The binder covered a largely hydrophobic helical surface on a CARD domain-containing protein from Characoidei, where aromatic and aliphatic side chains lay between charged neighbours. All structures and binding effects described here were computed, not measured.

Target sequence: MLYDNCIIFDCFHSGVEFVDRFRADLIERVVSVEPILDEMLQLIGVDKYSKVRQAKTSQEKMRELYIILDGGGQKLKEEFYRSLLKHEEFLLFKGEIKLI

Starting minibinder, 93 residues: NNHRKSIAELIEEMEELKDRAIDLKDELKELIREGASNKEIQEVIKELIENLLEFMDVYDEFRRQGGDEDDIEDVKETIREAFFFLRNYLERQ

Predicted complex (target, then binder):
């Protein structure tokens, strides 16, 4: 029997696919929003940074961040994914496991 | 809140999940080496997956309570190694 269609941990060719697919989970579960946001400051600018930072909960911050990501193109999502790898590795592992 | 686990209790749970991850990884390695049936191998994979997911839930709560990551660095390393072992096995299938 062939498994050639998709190896679970190889389904994501880019961080963009992960970020798009797991939007709801990332909004609900990311704890390290502020360290991630700090790393993205130069890419998104002070006005957008401040808007995300002033939201009260992690979930609200993530919703505001996704508005920015949706408008910023694929490179911005790749940088977000790279920051997730640094700050939320086990959450990313959890997402990969759920595809099994 | 009165039933919320302490940081110390969360660390103890993560240590237990680490020990179980080691046992399950070792069991999986042995089954693969022996050429065990696909059913046996898949059952251990299922148990390892469930154990890793449980760890990640406990770790999330530990972080939300402000636990010190230095207290569990060895646990995190072990869980990471178990995850990468599983990932590498599944990629070869």
């Amino acid at each position: 029997m062939l498994y050639d269609n998709c190896i679970i941990f190889d389904c994501f060719h880019s961080g963009v696919e992960f970020v798009d697919r797991f939007r709801a989970d990332l909004i609900e579960r990311v704890v390290s929003v502020e360290p991630i946001l700090d790393e993205m400051l130069q890419l998104i600018g002070v006005d957008k940074y401040s808007k995300v930072r002033q939201a009260k909960t992690s979930q609200e911050k993530m919703r505001e961040l996704y508005i920015i990501l949706d408008g910023g193109g694929q490179k911005l999502k790749e940088e977000f994914y790279r920051s997730l790898l640094k700050h939320e590795e086990f959450l990313l592992f959890k997402g990969e496991i759920k595809l099994i | 809140n009165n039933h919320r686990k302490s940081i110390a209790e969360l660390i103890e749970e993560m240590e237990e999940l680490k020990d179980r991850a080691i046992d399950l990884k070792d069991e999986l390695k042995e089954l693969i080496r022996e050429g065990a049936s696909n059913k046996e191998i898949q059952e251990v994979i299922k148990e390892l997956i469930e154990n890793l997911l449980e760890f990640m839930d406990v770790y999330d709560e530990f972080r939300r309570q402000g636990g010190d990551e230095d207290d569990i660095e060895d646990v995190k390393e072990t869980i990471r190694e178990a995850f990468f072992f599983l990932r590498n096995y599944l990629e070869r299938q």

The binder's second and third helices lay against the target's Phe90, Phe93 and Ile97, and the end of the third reached the target's Phe9. Around this patch, binder residues Asp57, Arg63 and Arg80 formed salt bridges with target residues Lys94, Glu88 and Glu89, respectively. Each variant was made by editing the incumbent, the best binder so far, and was judged against it. The starting design was the first incumbent.

## Variant 1: positions 80 and 91

With Arg80 to Ile and Glu91 to Asp, the modelled interface deteriorated sharply. On the third helix, Arg80 had paired with the target's Glu89 and rested against its Phe93, while Glu91 had touched its Ile7 and Phe9. Isoleucine cannot form a salt bridge, a plausible cost, but the variant could not be placed reliably, so its contacts were unknown.

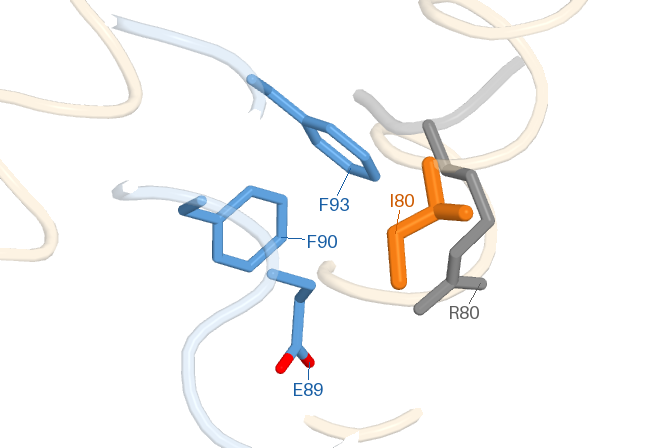
Arg80 to Ile, with the old side chain gray, the new one orange, and target residues Glu89, Phe90 and Phe93 blue. Each close-up shows one of several predicted models, with close polar atoms joined by dashes; the text goes by what most predictions agree on, which may be fewer bonds.

## Variant 2: positions 80 and 83

Arg80 to Glu with Phe83 to Met was predicted to be harmful. Position 80 now presented a negative charge to the target's Glu89, probably turning attraction into repulsion. Phe83 had spanned the target's Phe9, Phe93, Glu96 and Ile97, whereas methionine met its Phe90 and Phe93 as the binder shifted.

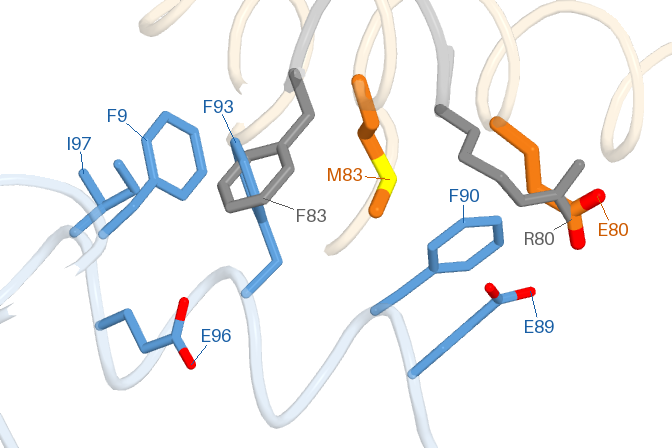
Phe83 to Met and Arg80 to Glu, with target Phe9, Glu89, Phe90, Phe93 and Ile97.

## Variant 3: positions 59, 64, 84 and 90

Tyr59 to Ile, Arg64 to Asn, Phe84 to Met and Leu90 to Arg made the modelled interface deteriorate greatly. Position 59 still touched the target's Phe90, and position 64 still lacked a steady partner. Met84 lost the ring's contact with target Phe93, while Arg90 exchanged target Phe9 for Asn5. Reduced hydrophobic packing was a likely cause, though no edit could be singled out.

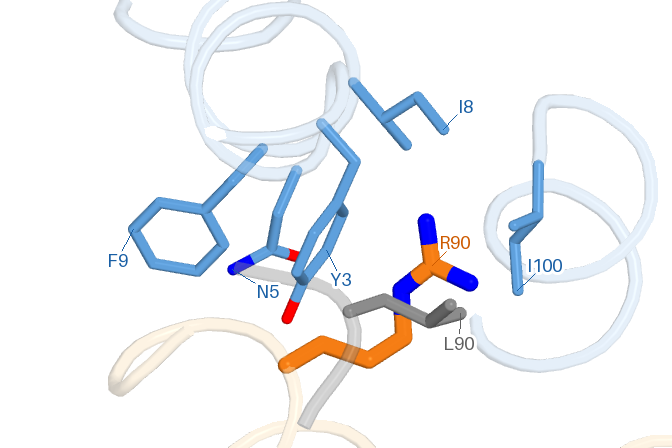
Leu90 to Arg, with target Asn5, Ile8 and Phe9.

## Variant 4: positions 83 and 90

Together, Phe83 to Met and Leu90 to Arg were predicted to be harmless. The binder shifted, setting Met83 against the target's Phe90 and Phe93 and Arg90 against its Asn5 and Ile8. Both positions gave up target Phe9, suggesting that this contact was dispensable or compensated. With no gain, the incumbent stayed, but the result pointed to the other edits as the trouble in variants 2 and 3.

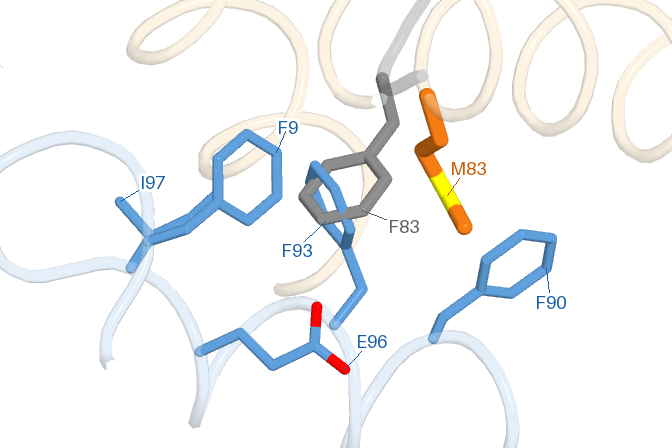
Phe83 to Met, with target Phe9, Phe90, Phe93, Glu96 and Ile97.

## Variant 5: positions 63 and 84

Arg63 to Tyr and Phe84 to Leu were predicted to be very harmful. On the second helix, Tyr63 kept contact with the target's Val31 and hydrogen-bonded to its Ser32, but forfeited the salt bridge to its Glu88. Leu84 no longer held target Phe93. The new hydrogen bond apparently could not repay the loss of an ion pair and an aromatic contact.

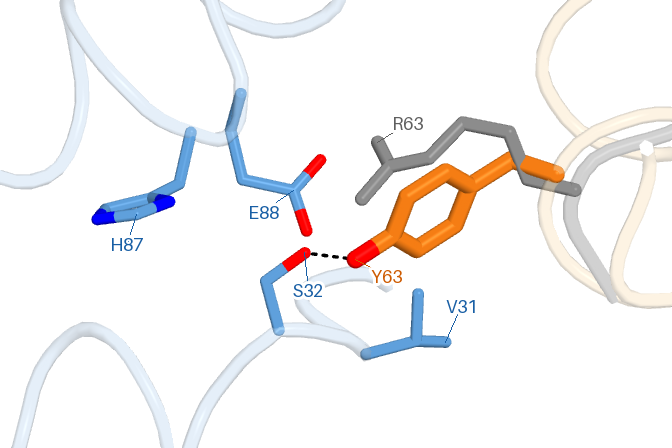
Arg63 to Tyr, with target Val31, Ser32, His87 and Glu88.

## Variant 6: positions 59 and 91

After Tyr59 to His and Glu91 to Ala, the modelled interface was essentially unchanged, and neither edit was kept. Histidine preserved a ring against the target's Phe90. Ala91 lost target Ile7 and Phe9 but also removed a negative charge near target Asp10, and the binder's Asp60 gained a salt bridge to target Arg29. These effects may have balanced.

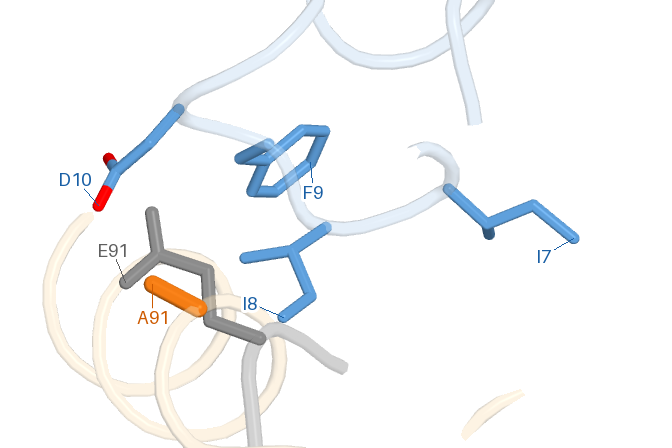
Glu91 to Ala, with target Ile7, Ile8, Phe9 and Asp10.

## Variant 7: positions 53, 63, 91 and 93

Combining Leu53 to Tyr, Arg63 to Leu, Glu91 to Met and Gln93 to Asn was predicted to be severely harmful. No dependable arrangement of the complex emerged. Leucine could not reproduce the bridge to the target's Glu88, and tyrosine may have been too bulky where Leu53 had met its Ile97. The other edits altered the binder's tip, previously beside target Tyr3, Ile7 and Phe9.

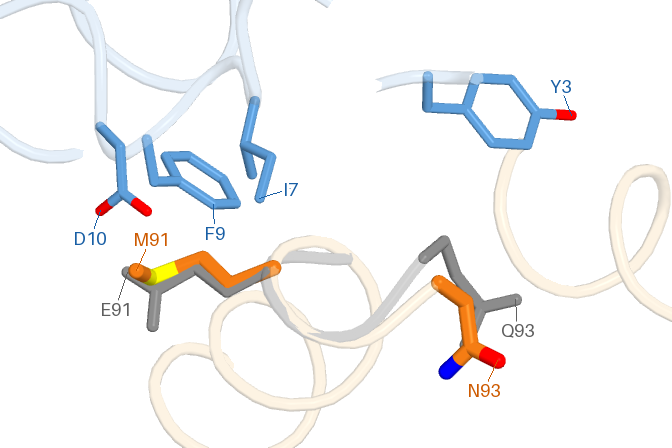
Glu91 to Met and Gln93 to Asn, overlaid on the earlier pose, with target Tyr3, Ile7, Phe9 and Asp10.

## Variant 8: positions 76, 90, 91 and 93

With Lys76 to Leu, Leu90 to Val, Glu91 to Asp and Gln93 to Glu, the modelled interface deteriorated. The shorter Val90 and Asp91 let go of the target's Phe9, and Glu93 found no lasting partner. Leu76 still met target Phe90, but the binder's Phe55 and Met56 lost that ring, so the cost may have come from the centre as well as the tip.

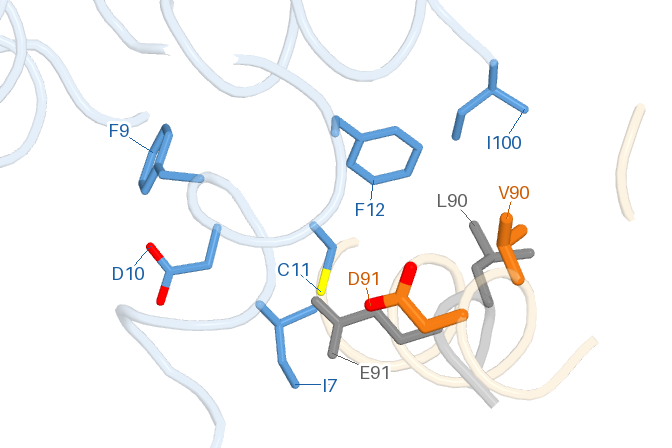
Glu91 to Asp and Leu90 to Val, with target Ile7, Phe9, Asp10 and Ile100.

## Variant 9: positions 57, 80, 84 and 93

Asp57 to Ala, Arg80 to Tyr, Phe84 to Met and Gln93 to Arg were predicted to be strongly harmful. The edits removed the charges that had paired with the target's Lys94 and Glu89, along with a ring that had lain on its Phe93. Those losses offered a reasonable explanation, although the binder's placement was too uncertain to reveal new contacts.

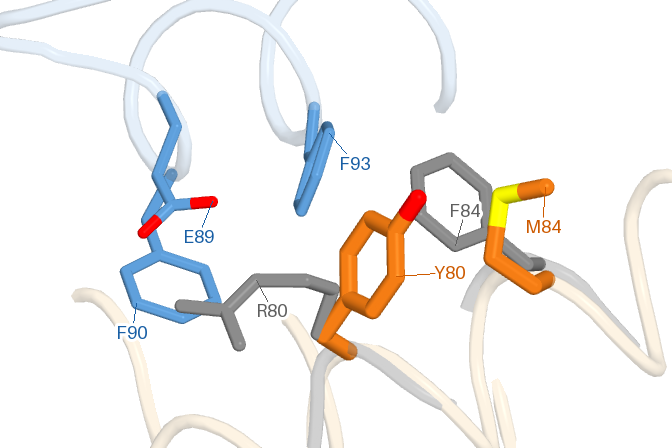
Arg80 to Tyr and Phe84 to Met, overlaid on the earlier pose, with target Glu89, Phe90 and Phe93.

## Variant 10: positions 49 and 60

Ile49 to Met and Asp60 to Pro improved the modelled interface, and both entered the incumbent. Ile49, on the second helix, had touched only the target's Ile100; the longer, flexible methionine also reached its Ile97, perhaps extending the hydrophobic seam. Pro60 merely grazed target Val31, where aspartate had lacked a steady partner. Proline usually strains a helix, and its contribution was unclear. The binder's Arg87 and Leu90 meanwhile left target Phe9.

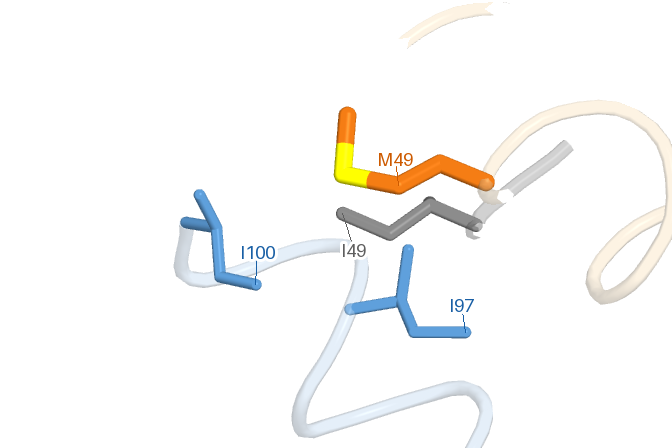
Ile49 to Met, with target Ile97 and Ile100.

## Variant 11: positions 55 and 87

Phe55 to Met with Arg87 to Glu caused a steep deterioration of the modelled interface. In the incumbent, Phe55 lay against the target's Phe90, and Arg87 now paired with its Glu96. Losing the ring and facing one acid with another could each have hurt, but there was no trustworthy structure to distinguish them.

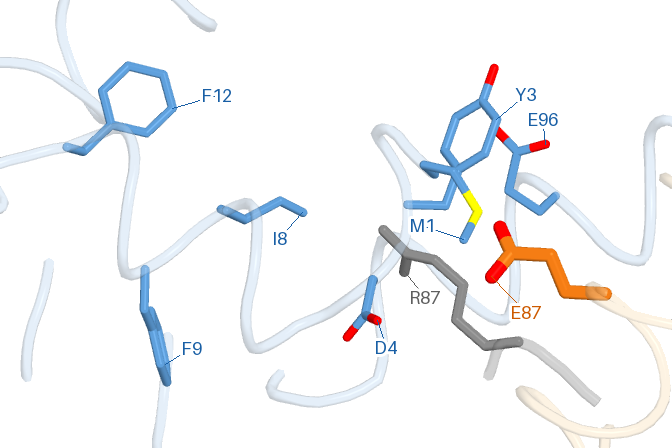
Arg87 to Glu, with target Ile8, Phe9, Phe12 and Glu96.

## Variant 12: positions 56 and 76

Met56 to Ile and Lys76 to Leu were predicted to be highly harmful. The central Met56 had stretched across the target's Phe90, Phe93, Lys94 and Ile97; the shorter, branched isoleucine missed Ile97. Leu76 retained lysine's contact with target Phe90. Reduced reach may have mattered, but these modest changes did not fully explain so large an effect.

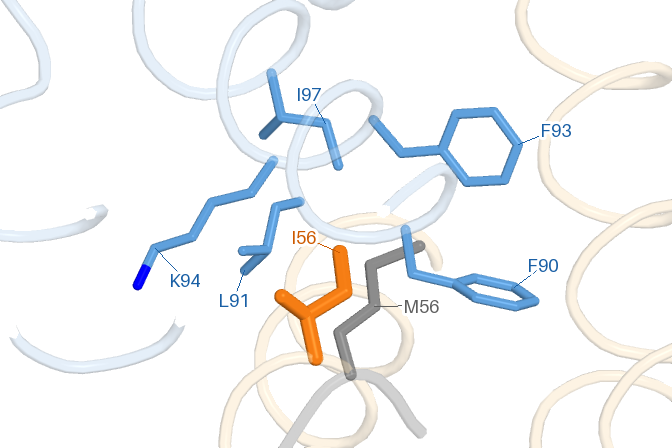
Met56 to Ile, with target Phe90, Phe93, Lys94 and Ile97.

## Variant 13: positions 59, 60, 63 and 91

Following Tyr59 to Ala, Pro60 to Asp, Arg63 to Lys and Glu91 to Gln, the modelled interface deteriorated badly. The binder could not be positioned with confidence. Pro60 and Glu91 had only brushed the target, so suspicion fell on removing the ring beside target Phe90 and shortening the side chain that bridged to target Glu88.

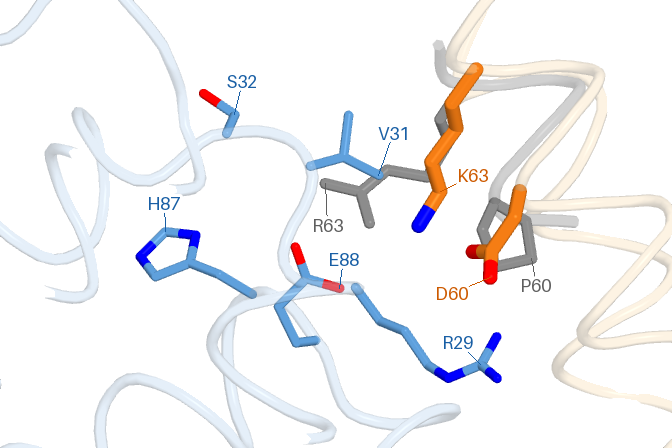
Arg63 to Lys and Pro60 to Asp, overlaid on the earlier pose, with target Arg29, Val31 and Glu88.

## Variant 14: positions 31 and 53

Leu31 to Ala and Leu53 to Ile were predicted to be helpful, and both were carried forward. Local contacts did not show why: binder position 31, on the first helix, had no steady target partner, and Ile53 met the target's Lys94 and Ile97 as leucine had. A subtle repacking may have helped, since the binder's Asp57 gained a salt bridge to target Arg29 and the binder's Arg64 a hydrogen bond to the backbone of target Glu28.

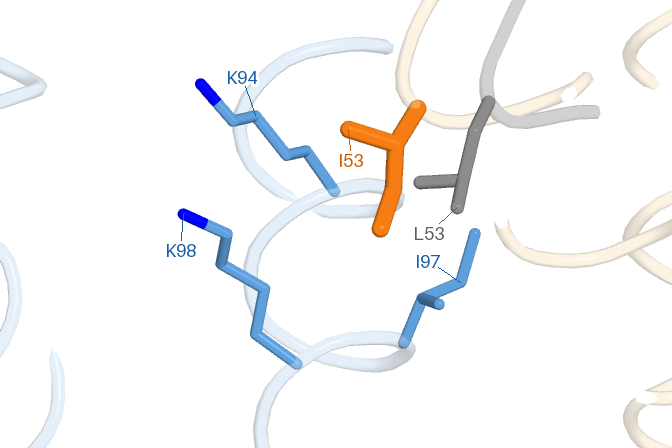
Leu53 to Ile, with target Lys94, Ile97 and Lys98.

## Variant 15: positions 55 and 63

Pairing Phe55 to Met with Arg63 to Lys was predicted to be very harmful. Met55 lost the target's Phe90, and Lys63 kept none of arginine's contacts with its Val31, Ser32 and Glu88. The binder shifted, drawing its Leu52 and Met56 off target Ile97. Lysine retains the charge but lacks arginine's broad hydrogen-bonding group, so charge alone may have been insufficient, although the missing ring could also have been responsible.

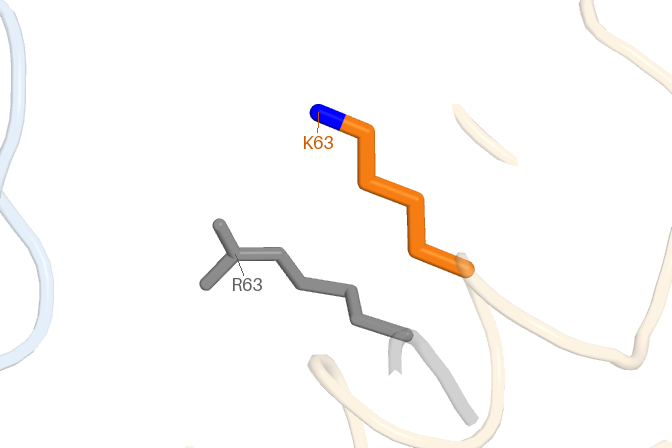
Arg63 to Lys, with the old binder overlaid on the new pose and no target residue near enough to draw.

## Variant 16: positions 80 and 87

Arg80 to Lys and Arg87 to Lys left the modelled interface about level, and the incumbent was retained. The lysines preserved the salt bridges to the target's Glu89 and Glu96, respectively, and Lys80 added contact with its Phe93. At these third-helix sites, a positive charge on a long side chain seemed sufficient.

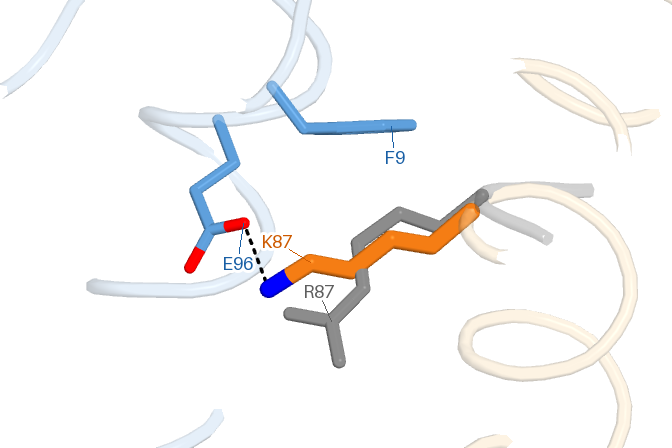
Arg87 to Lys, with target Phe9 and Glu96.

## Variant 17: positions 55, 59, 60 and 75

With Phe55 to Trp, Tyr59 to His, Pro60 to Asn and Val75 to Ala, the modelled interface improved, giving a new incumbent. Trp55 and His59 kept rings against the target's Phe90, tryptophan offering a broader face. Asn60 hydrogen-bonded to the backbone of target Arg29, a residue proline had simply leaned on, while position 75 remained without a target partner. The binder's Arg63 gained a hydrogen bond to the backbone of target His87, though its Asp57 lost target Arg29. The larger ring and new hydrogen bonds were plausible contributors, but none was isolated.

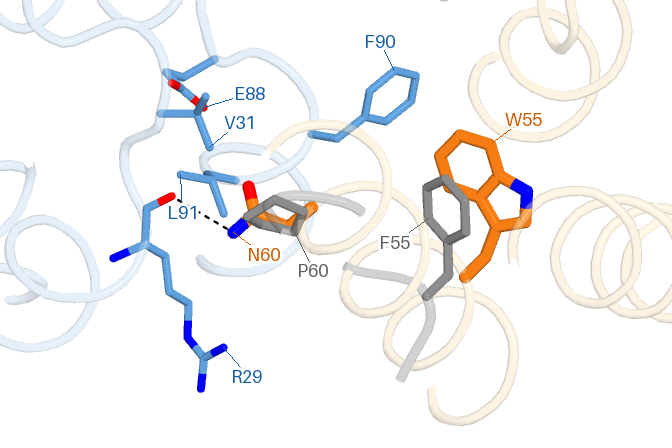
Pro60 to Asn and Phe55 to Trp, with target Arg29, Val31, Glu88 and Phe90.

## Variant 18: positions 80 and 91

Arg80 to His and Glu91 to Phe were predicted to be harmful. His80 touched the target's Phe93 but gave up its Phe90 and the bridge to its Glu89, while Phe91 met target Ile7 just as glutamate had. Histidine, shorter than arginine and mostly uncharged, was the likelier cause.

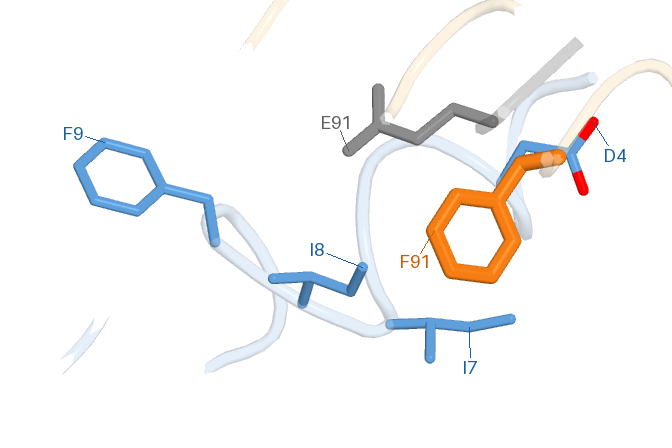
Glu91 to Phe, with target Asp4, Ile7, Ile8 and Phe9.

## What the predictions favored

Variant 17 was the best design overall, with a confidently modelled interface predicted to be far better than the starting one. It carried Leu31 to Ala, Ile49 to Met, Leu53 to Ile, Phe55 to Trp, Tyr59 to His, Asp60 to Asn (by way of proline) and Val75 to Ala.

Final sequence: NNHRKSIAELIEEMEELKDRAIDLKDELKEAIREGASNKEIQEVIKELMENLIEWMDVHNEFRRQGGDEDDIEDAKETIREAFFFLRNYLERQ

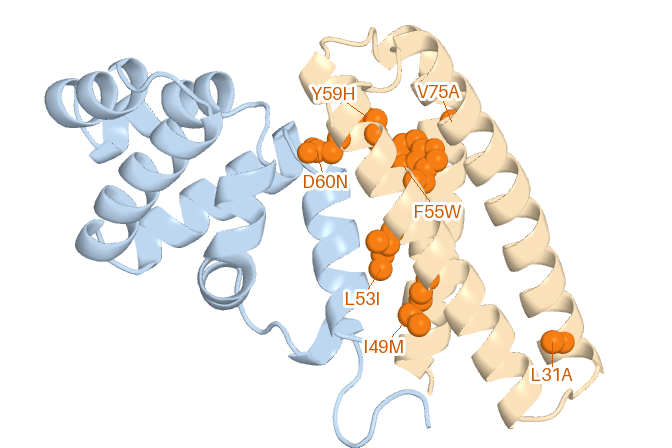
The final complex, with the target pale blue, the binder pale orange and side chains that differ from the start as orange spheres.

The predictions favored broad hydrophobic cover of the target's Phe90, Phe93 and Ile97. On the binder, this meant aromatic rings at 55, 59 and 84, long methionines at 49 and 56, and an aliphatic residue at 53. Around that core, they favored arginine at binder position 63 for target Glu88, arginine or lysine at 80 for target Glu89, and a positive charge at 87. The best binder also kept Asp57 opposite target Lys94 and offered Asn60 to the target's backbone.

Binder positions 83, 90 and 91 tolerated some change, and contacts with target Phe9 appeared negotiable. The changes to avoid were replacing the binder's Arg63, even with lysine, removing or reversing the charge at 80, and giving up the rings at 55 or 84. Isoleucine at 56, leucine at 76 and glutamate at 87 were also suspect. Because every variant combined edits, these preferences remained inferences about predicted binding.